The starting design was a 113-residue nanobody (VHH), modelled with its three CDR loops against a mostly helical patch of a bacterial PIN domain protein. Nothing was measured experimentally: the structures and the binding effects were all predicted by computation.

Target sequence: MLIYLDNCCFNRPFDNQSQLKIEVESKAKLLIQAKILNKEYELCWSYMLDYENSINPFTDRKNRISKWKQLSSVNCDKKNKAIIEISKGLLEKGLKIKDSVHVACAIYCKCEYFITTDMGILNKKVDDIKIVDPLEFIRRENL

Starting nanobody: QVQLVESGGGLVQPGRSLRLSCAASGYTLKNSETAWYRQAPGKQRELVASIFGDDLTDYADSVKGRFTISRDNGKNTVYLQMNSLKPEDTAVYYCNVKDINYWGQGTQVTVSS

Here is the predicted structure of the unmutated complex.
């Protein structure tokens, strides 16, 4: 199964947040990451993830995220006309410009899931791919 | 050192046009998302238009079809062409480079009879 993780899903778990929902989401992210490391899921990478990491001001986070790229089995490594056309359709559905490119790459590469914690993406009606937060992914996949 | 300089604001009659410019130095705009925001007195700052890469633009519903965002990479400048201006477009317009969250000083646009 090929999955796409939004940049927010690579972040360090157990940030200094005390809310129960954030703690449970962090544990769900760790489980998904463990399944990728065990090769139970295939990770999709993209030029948009490369772009986001290139502007990351925190060197240790940048290096850690670069290791996830090395674990990917599919890499949408450059934009093309098909991705741009998908992105334009997603903009019309109300996604922000960079979010539309991330989701478009996932659709173009035929990912089964797009996993994010961004409510701006989760609240939009996108039919071409399953868009879920980490907890909903765990529920759907019976993990 | 990053600098963003907006220009092109002014007082115009309804139905007229203005072109705003945001000239950047110390940062290359081609590789980032650059946006125009506006803030009317007593209102929250709102997104007007954004541009990312060579092919992607986005607009607030209130300005679609009237405003056009563009970028000249040779001049490292982002423009906002504002046609068919309405009194409701009266605001201070700000240029923002989203990736580094850097803002220009703003330029006043006033649309009045």
């Amino acid at each position: 199964m090929l999955i796409y993780l939004d940049n927010c899903c690579f972040n360090r778990p157990f940030d200094n947040q005390s809310q129960l929902k954030i703690e449970v989401e962090s544990k769900a992210k760790l489980l998904i990451q463990a399944k990728i490391l065990n090769k139970e899921y295939e990770l999709c990478w993209s030029y948009m993830l490369d772009y986001e990491n290139s502007i990351n001001p925190f060197t240790d986070r940048k290096n850690r995220i670069s290791k996830w790229k090395q674990l990917s089995s599919v890499n949408c490594d450059k934009k093309n006309k098909a991705i741009i056309e998908i992105s334009k359709g997603l903009l019309e559905k109300g996604l922000k410009i960079k979010d539309s490119v991330h989701v478009a790459c996932a659709i173009y590469c035929k990912c089964e899931y797009f996993i994010t914690t961004d409510m701006g993406i989760l609240n939009k009606k996108v039919d071409d791919i399953k868009i879920v937060d980490p907890l909903e992914f765990i529920r759907r996949e019976n993990l | 050192q990053v600098q963003l300089v907006e220009s092109g604001g002014g007082l115009v009659q309804p139905g007229r046009s203005l072109r705003l410019s945001c000239a950047a130095s110390g940062y290359t705009l081609k590789n980032s998302e650059t946006a125009w925001y506006r803030q009317a007195p007593g209102k929250q700052r709102e997104l007007v238009a954004s541009i990312f890469g060579d092919d992607l633009t986005d607009y607030a519903d209130s300005v679609k079809g009237r405003f056009t965002i563009s970028r000249d990479n040779g001049k490292n400048t982002v423009y906002l062409q504002m046609n068919s201006l309405k009194p409701e477009d009266t605001a201070v317009y700000y240029c923002n480079v989203k990736d580094i969250n850097y803002w220009g000083q703003g330029t006043q646009v006033t649309v009045s009879s």

Residues were numbered sequentially along each chain, not by an antibody scheme. In the binder's CDR2, Phe52 lay against target Met48, Tyr51, Ile97 and Lys98, and Leu56 against target Ile84, Ser87 and Ile97. Binder Asp54 and Asp55 formed salt bridges with target Lys79, and Asp55 also touched Ile84. In CDR1, Asn31 made a backbone hydrogen bond to target Tyr51, while Glu33 rested on target Ile97 and Lys98. In CDR3, Asp99 met target Tyr51, Ile55 and Lys98. This design was the first incumbent, the running best on which each variant was built and against which it was judged.

With F52L/D99Y, predicted binding was far weaker. Binder Phe52 had laid its ring on a largely nonpolar surface, while Asp99 had hydrogen-bonded to target Tyr51 and paired with target Lys98. The variant could not be placed reliably, so its contacts were unknown. Losing the ring, the negative charge or both could have been responsible.

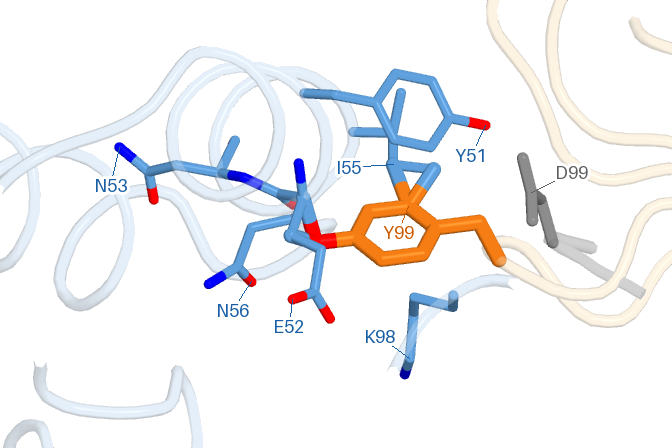
D99Y near target Tyr51, Ile55 and Lys98, with the old side chain gray, the new one orange and target residues blue. Here and below, any dashes link polar atoms that lie close in one sampled model; the description keeps to bonds found in a majority of the models.

F52Y/D99S gave much lower predicted affinity than the start, and no dependable binding geometry emerged. Tyrosine kept the ring at binder position 52 but added a hydroxyl to a side chain that had sat by target Met48 and Ile97. Serine at 99 could not form a salt bridge with target Lys98. Either mutation may have been costly.

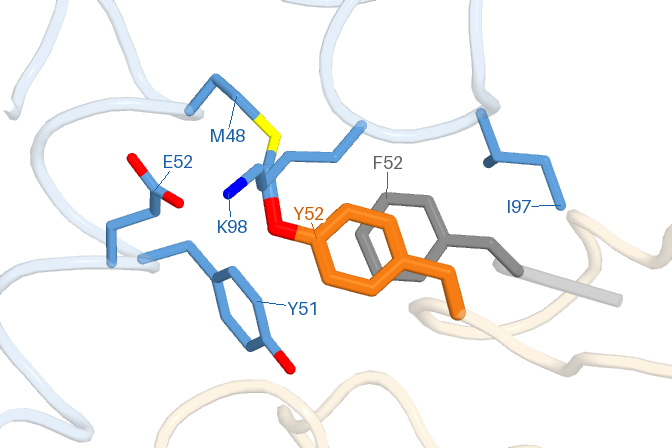
F52Y beside target Met48, Tyr51, Ile97 and Lys98.

Under D55G/D99E, the modelled interface deteriorated sharply, leaving the nanobody's position uncertain. Glycine removed the CDR2 side chain that had engaged target Lys79 and Ile84, and may have loosened the loop. Glutamate kept the CDR3 charge on a side chain one carbon longer. The two effects could not be separated.

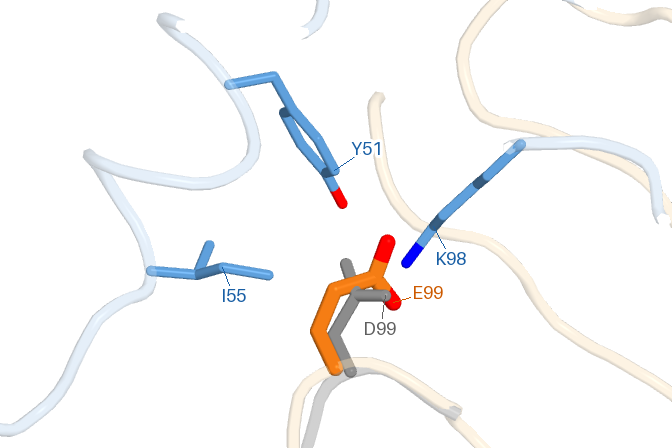
D99E overlaid on the earlier pose, with target Tyr51, Ile55 and Lys98.

E33L/T57R made predicted binding stronger and became the incumbent. In CDR1, Leu33 rested on target Ile97 and Lys98 just as glutamate had. The glutamate had made no salt bridge there, so a nonpolar side chain plausibly suited the isoleucine and the lysine's hydrocarbon stem better. In CDR2, Arg57 only grazed target Leu91 and Ile97, like the threonine before it, though neither mutation was tested alone. The gain came even though binder Asn31 lost its backbone hydrogen bond to target Tyr51 and Phe52 lost its contact with target Lys98.

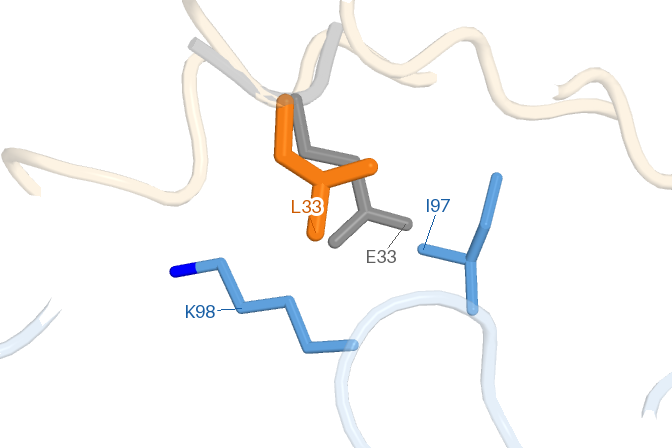
E33L with target Ile97 and Lys98.

For D55G/L56P, predicted affinity fell far below that of the new incumbent. In that design, binder Leu56 lay against target Ser87, Lys88 and Ile97, and Asp55 still paired with target Lys79. No trustworthy model of the variant complex was obtained. Besides removing both side chains, an adjacent glycine and proline could have reshaped the CDR2 backbone.

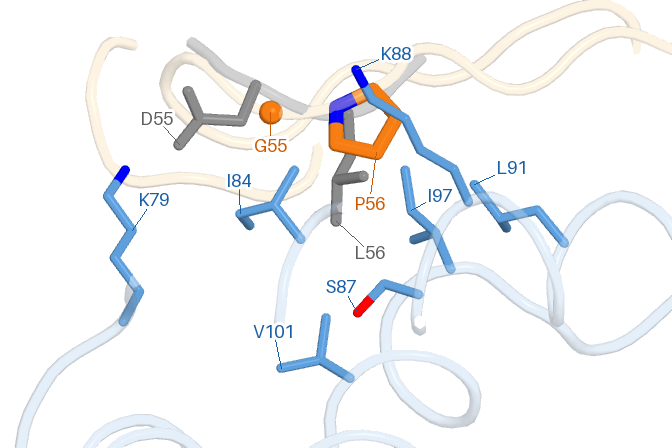
D55G/L56P overlaid on the earlier pose, near target Lys79, Ile84, Ser87, Lys88 and Ile97.

D55G/L56Y/R57T left predicted binding much weaker, with no settled placement on the target. It removed the acid facing target Lys79, put a bulky phenol where leucine had fitted, and returned the peripheral binder position 57 to threonine. Every variant containing D55G had now fared badly, which suggested a role for the aspartate, although other mutations always accompanied it.

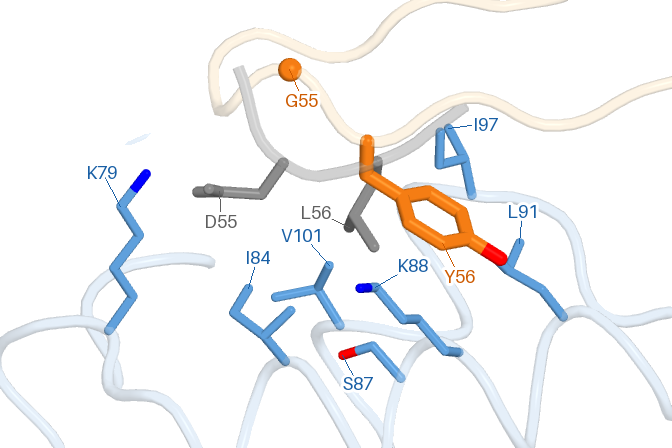
D55G/L56Y on the earlier pose, with target Lys79, Ile84, Lys88, Leu91 and Ile97.

With L56S/D58P, the modelled interface deteriorated severely. Binder Asp58 had leaned on target Leu91, close to the surface covered by Leu56. The new contacts could not be established, but serine offered little nonpolar surface and proline may have strained the backbone. Keeping Asp55 was evidently not enough to hold CDR2 in place.

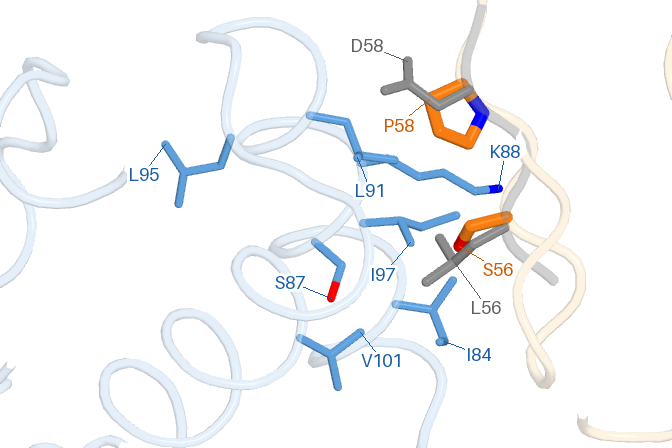
L56S/D58P on the earlier pose, with target Ser87, Lys88, Leu91, Leu95 and Ile97.

D55S/L56F lowered predicted affinity greatly, and the way this variant docked was unresolved. Serine was polar but lacked the charge that had complemented target Lys79. Phenylalanine kept binder position 56 hydrophobic, yet its rigid ring may have fitted poorly against target Ser87, Lys88 and Ile97.

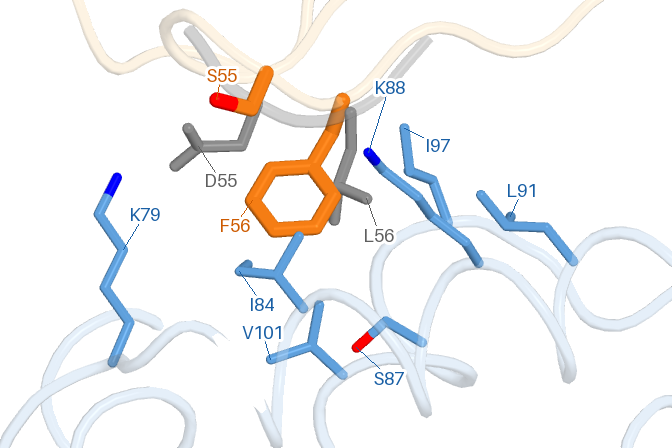
D55S/L56F superimposed on the earlier pose, beside target Lys79, Ile84, Ser87, Lys88 and Ile97.

For L33F/D55L/L56S, predicted binding was far weaker than the incumbent's. The mutations enlarged the CDR1 side chain on target Ile97 and Lys98, put a hydrocarbon where an acid had met target Lys79, and made binder position 56 small and polar. Without a credible bound structure, the loss could not be traced to any one of them.

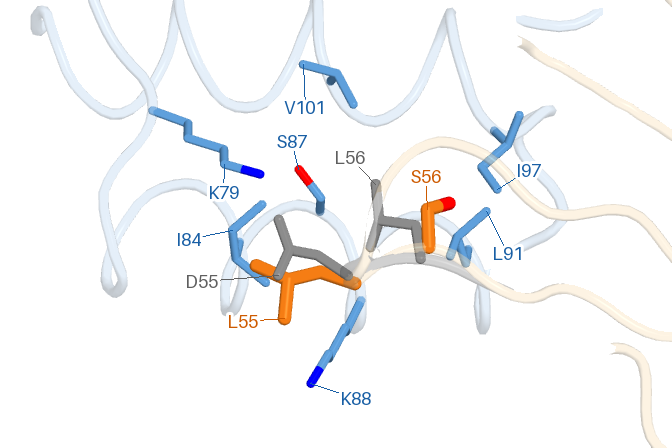
D55L/L56S on the earlier pose, near target Lys79, Ile84, Ser87 and Ile97.

N31Y/L56R brought a large drop in predicted affinity and yielded no reliable complex. Binder Asn31 had only brushed target Tyr51, whereas Leu56 had been well seated. Arginine at 56 would have carried a positive charge toward target Lys88 and the nonpolar Ile97, a plausible mismatch, though the larger residue in CDR1 may also have mattered.

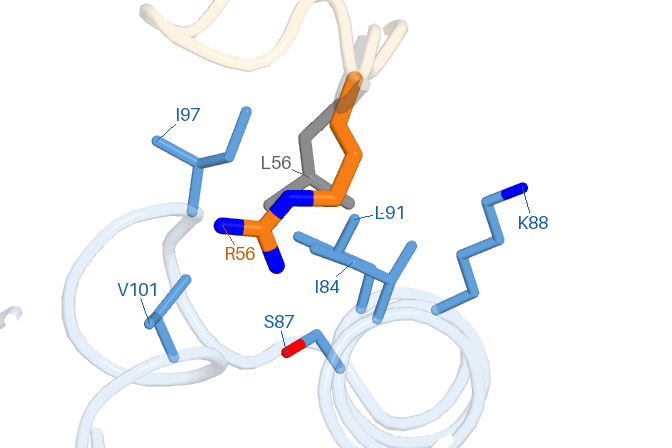
L56R overlaid on the earlier pose, among target Ile84, Ser87, Lys88, Leu91 and Ile97.

With N31T/L33F, predicted binding was weaker. Binder Thr31 made no consistent contact, where asparagine had lightly touched target Tyr51, and Phe33 lay on target Ile97 and Lys98 as leucine had. The ring may have fitted less comfortably, but such similar contacts did little to explain the decline. E33L/T57R remained the incumbent.

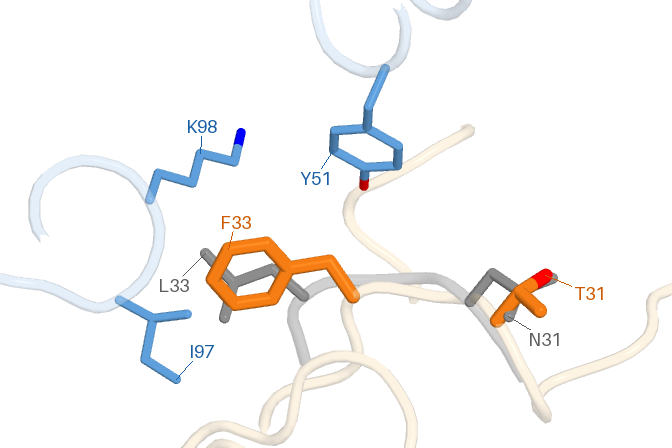
N31T/L33F with target Tyr51, Ile97 and Lys98.

N31D/S32G/K98E raised predicted affinity, and all three mutations were carried forward. The contacts did not account for this. Binder positions 31 and 32 in CDR1 skimmed target Tyr51 both before and after, and binder position 98 in CDR3 had no persistent partner as either lysine or glutamate. One possibility was that a more negative binding face better suited a site bearing target Lys79, Lys88 and Lys98.

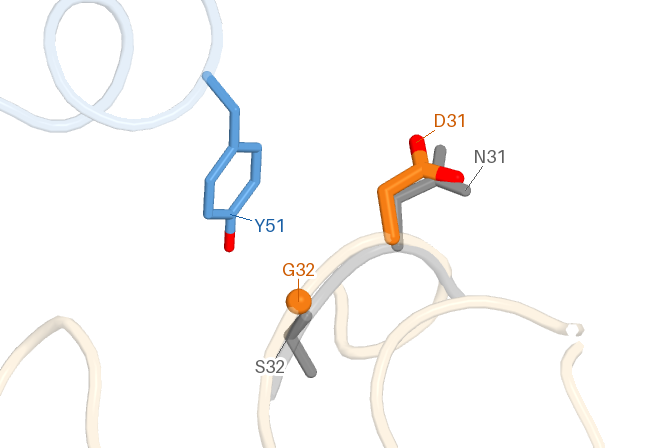
N31D/S32G beside target Tyr51.

Under L33Y/F52G/D55F, the modelled interface deteriorated greatly, and the nanobody had no well-defined placement. In the incumbent, binder Phe52 had touched target Met48, Tyr51, Ile97, Lys98 and Val101, so glycine would probably have left a central gap. The variant also gave up the salt bridge from Asp55 to target Lys79 and replaced Leu33 with a larger, more polar residue.

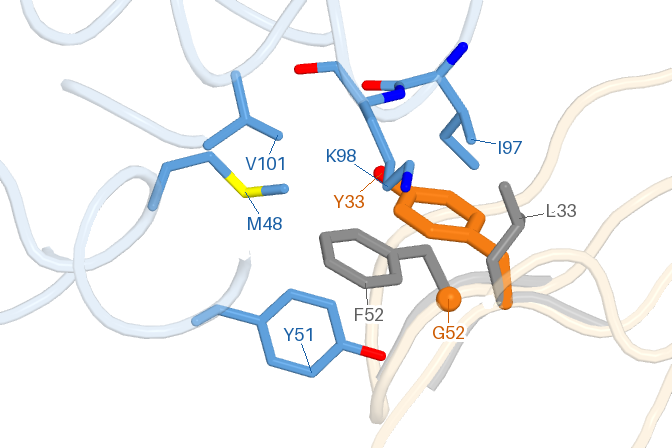
L33Y/F52G on the earlier pose, with target Met48, Tyr51, Ile97, Lys98 and Val101.

With T34V/D99E, the modelled interface improved, and the variant took over as incumbent. Binder Glu99 still lay against target Tyr51 and Ile55 but lacked the aspartate's hydrogen bond to Tyr51 and its salt bridge to target Lys98. Target Tyr51 instead gained hydrogen bonds with binder Glu98 and the backbone of Leu33, while binder Leu56 regained contact with target Ile84. Position 34 in CDR1 had no lasting target contact as either residue, so any effect of valine was probably indirect. D99E had fared badly alongside D55G, which suggested that the glycine or the different background had caused that earlier loss.

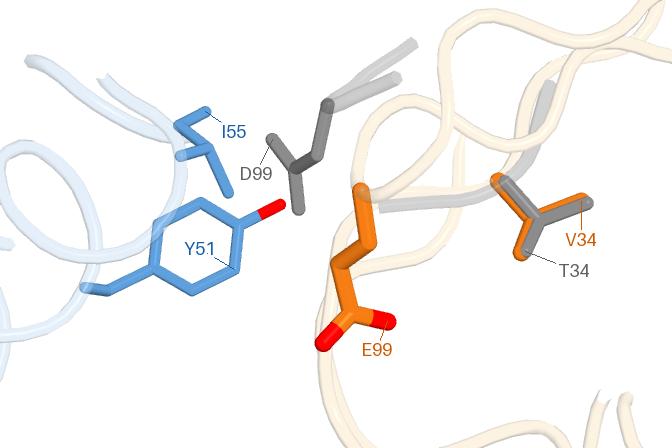
T34V/D99E with target Tyr51 and Ile55, the old binder overlaid on the new pose.

G32F/F52I gave lower predicted affinity and was not kept. Binder Phe32 now pressed on target Tyr51, which glycine had hardly reached. Ile52 retained target Met48, Tyr51 and Ile97 but lost Val101, and binder Glu98 came close to the similarly charged target Glu52. The shorter reach at binder position 52 or this repulsion may have outweighed the added contact.

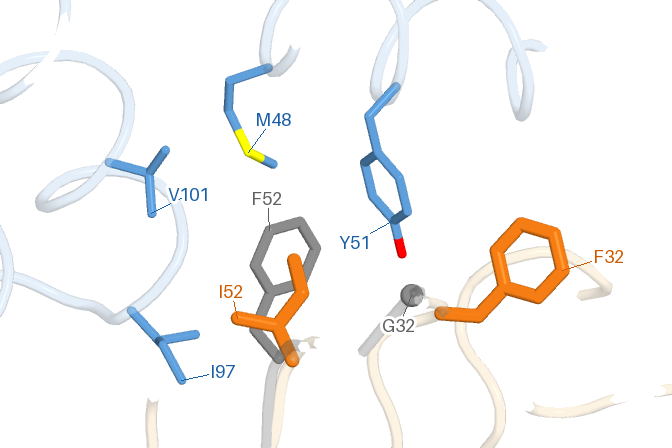
G32F/F52I with target Met48, Tyr51, Ile97 and Val101.

The best design overall was N31D/S32G/E33L/T34V/T57R/K98E/D99E. Its predicted binding was far stronger than that of the start, and its interface was modelled with confidence.

Final nanobody: QVQLVESGGGLVQPGRSLRLSCAASGYTLKDGLVAWYRQAPGKQRELVASIFGDDLRDYADSVKGRFTISRDNGKNTVYLQMNSLKPEDTAVYYCNVEEINYWGQGTQVTVSS

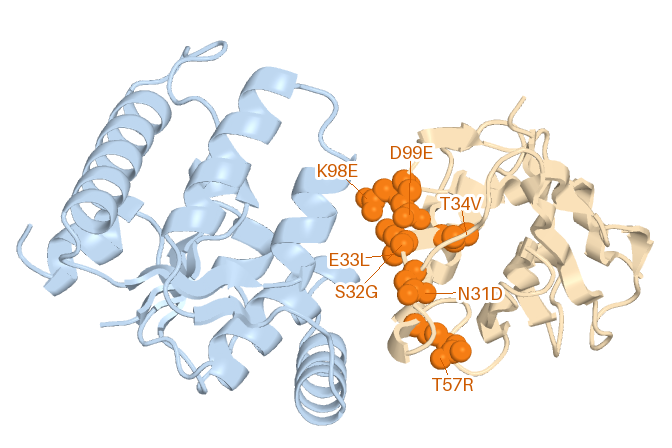
The whole final complex, with the target pale blue, the binder pale orange and side chains that differ from the start as orange spheres.

Against this target, the predictions favored a CDR2 that combined nonpolar packing with a well-placed acid. That meant a phenyl ring at binder position 52 on target Met48, Tyr51, Ile97 and Val101, and leucine at 56 on target Ile84, Ser87, Lys88 and Ile97. Binder Asp55 paired with target Lys79, and Asp58 rested on target Leu91 and Ile97. Around target Tyr51, they favored leucine at binder position 33, hydrogen-bonding through its backbone, and glutamates at 98 and 99. Both glutamates lay against target Tyr51 and Ile55, and in the final model Glu98 also supplied a hydrogen bond to Tyr51 and a salt bridge to target Lys98.

The predictions disfavored variants that replaced binder Phe52 or Leu56, removed the acid at 55 or 99, put an aromatic ring at 33, or introduced proline into CDR2. Because every variant combined mutations, these preferences were inferred from the overall pattern rather than established one position at a time.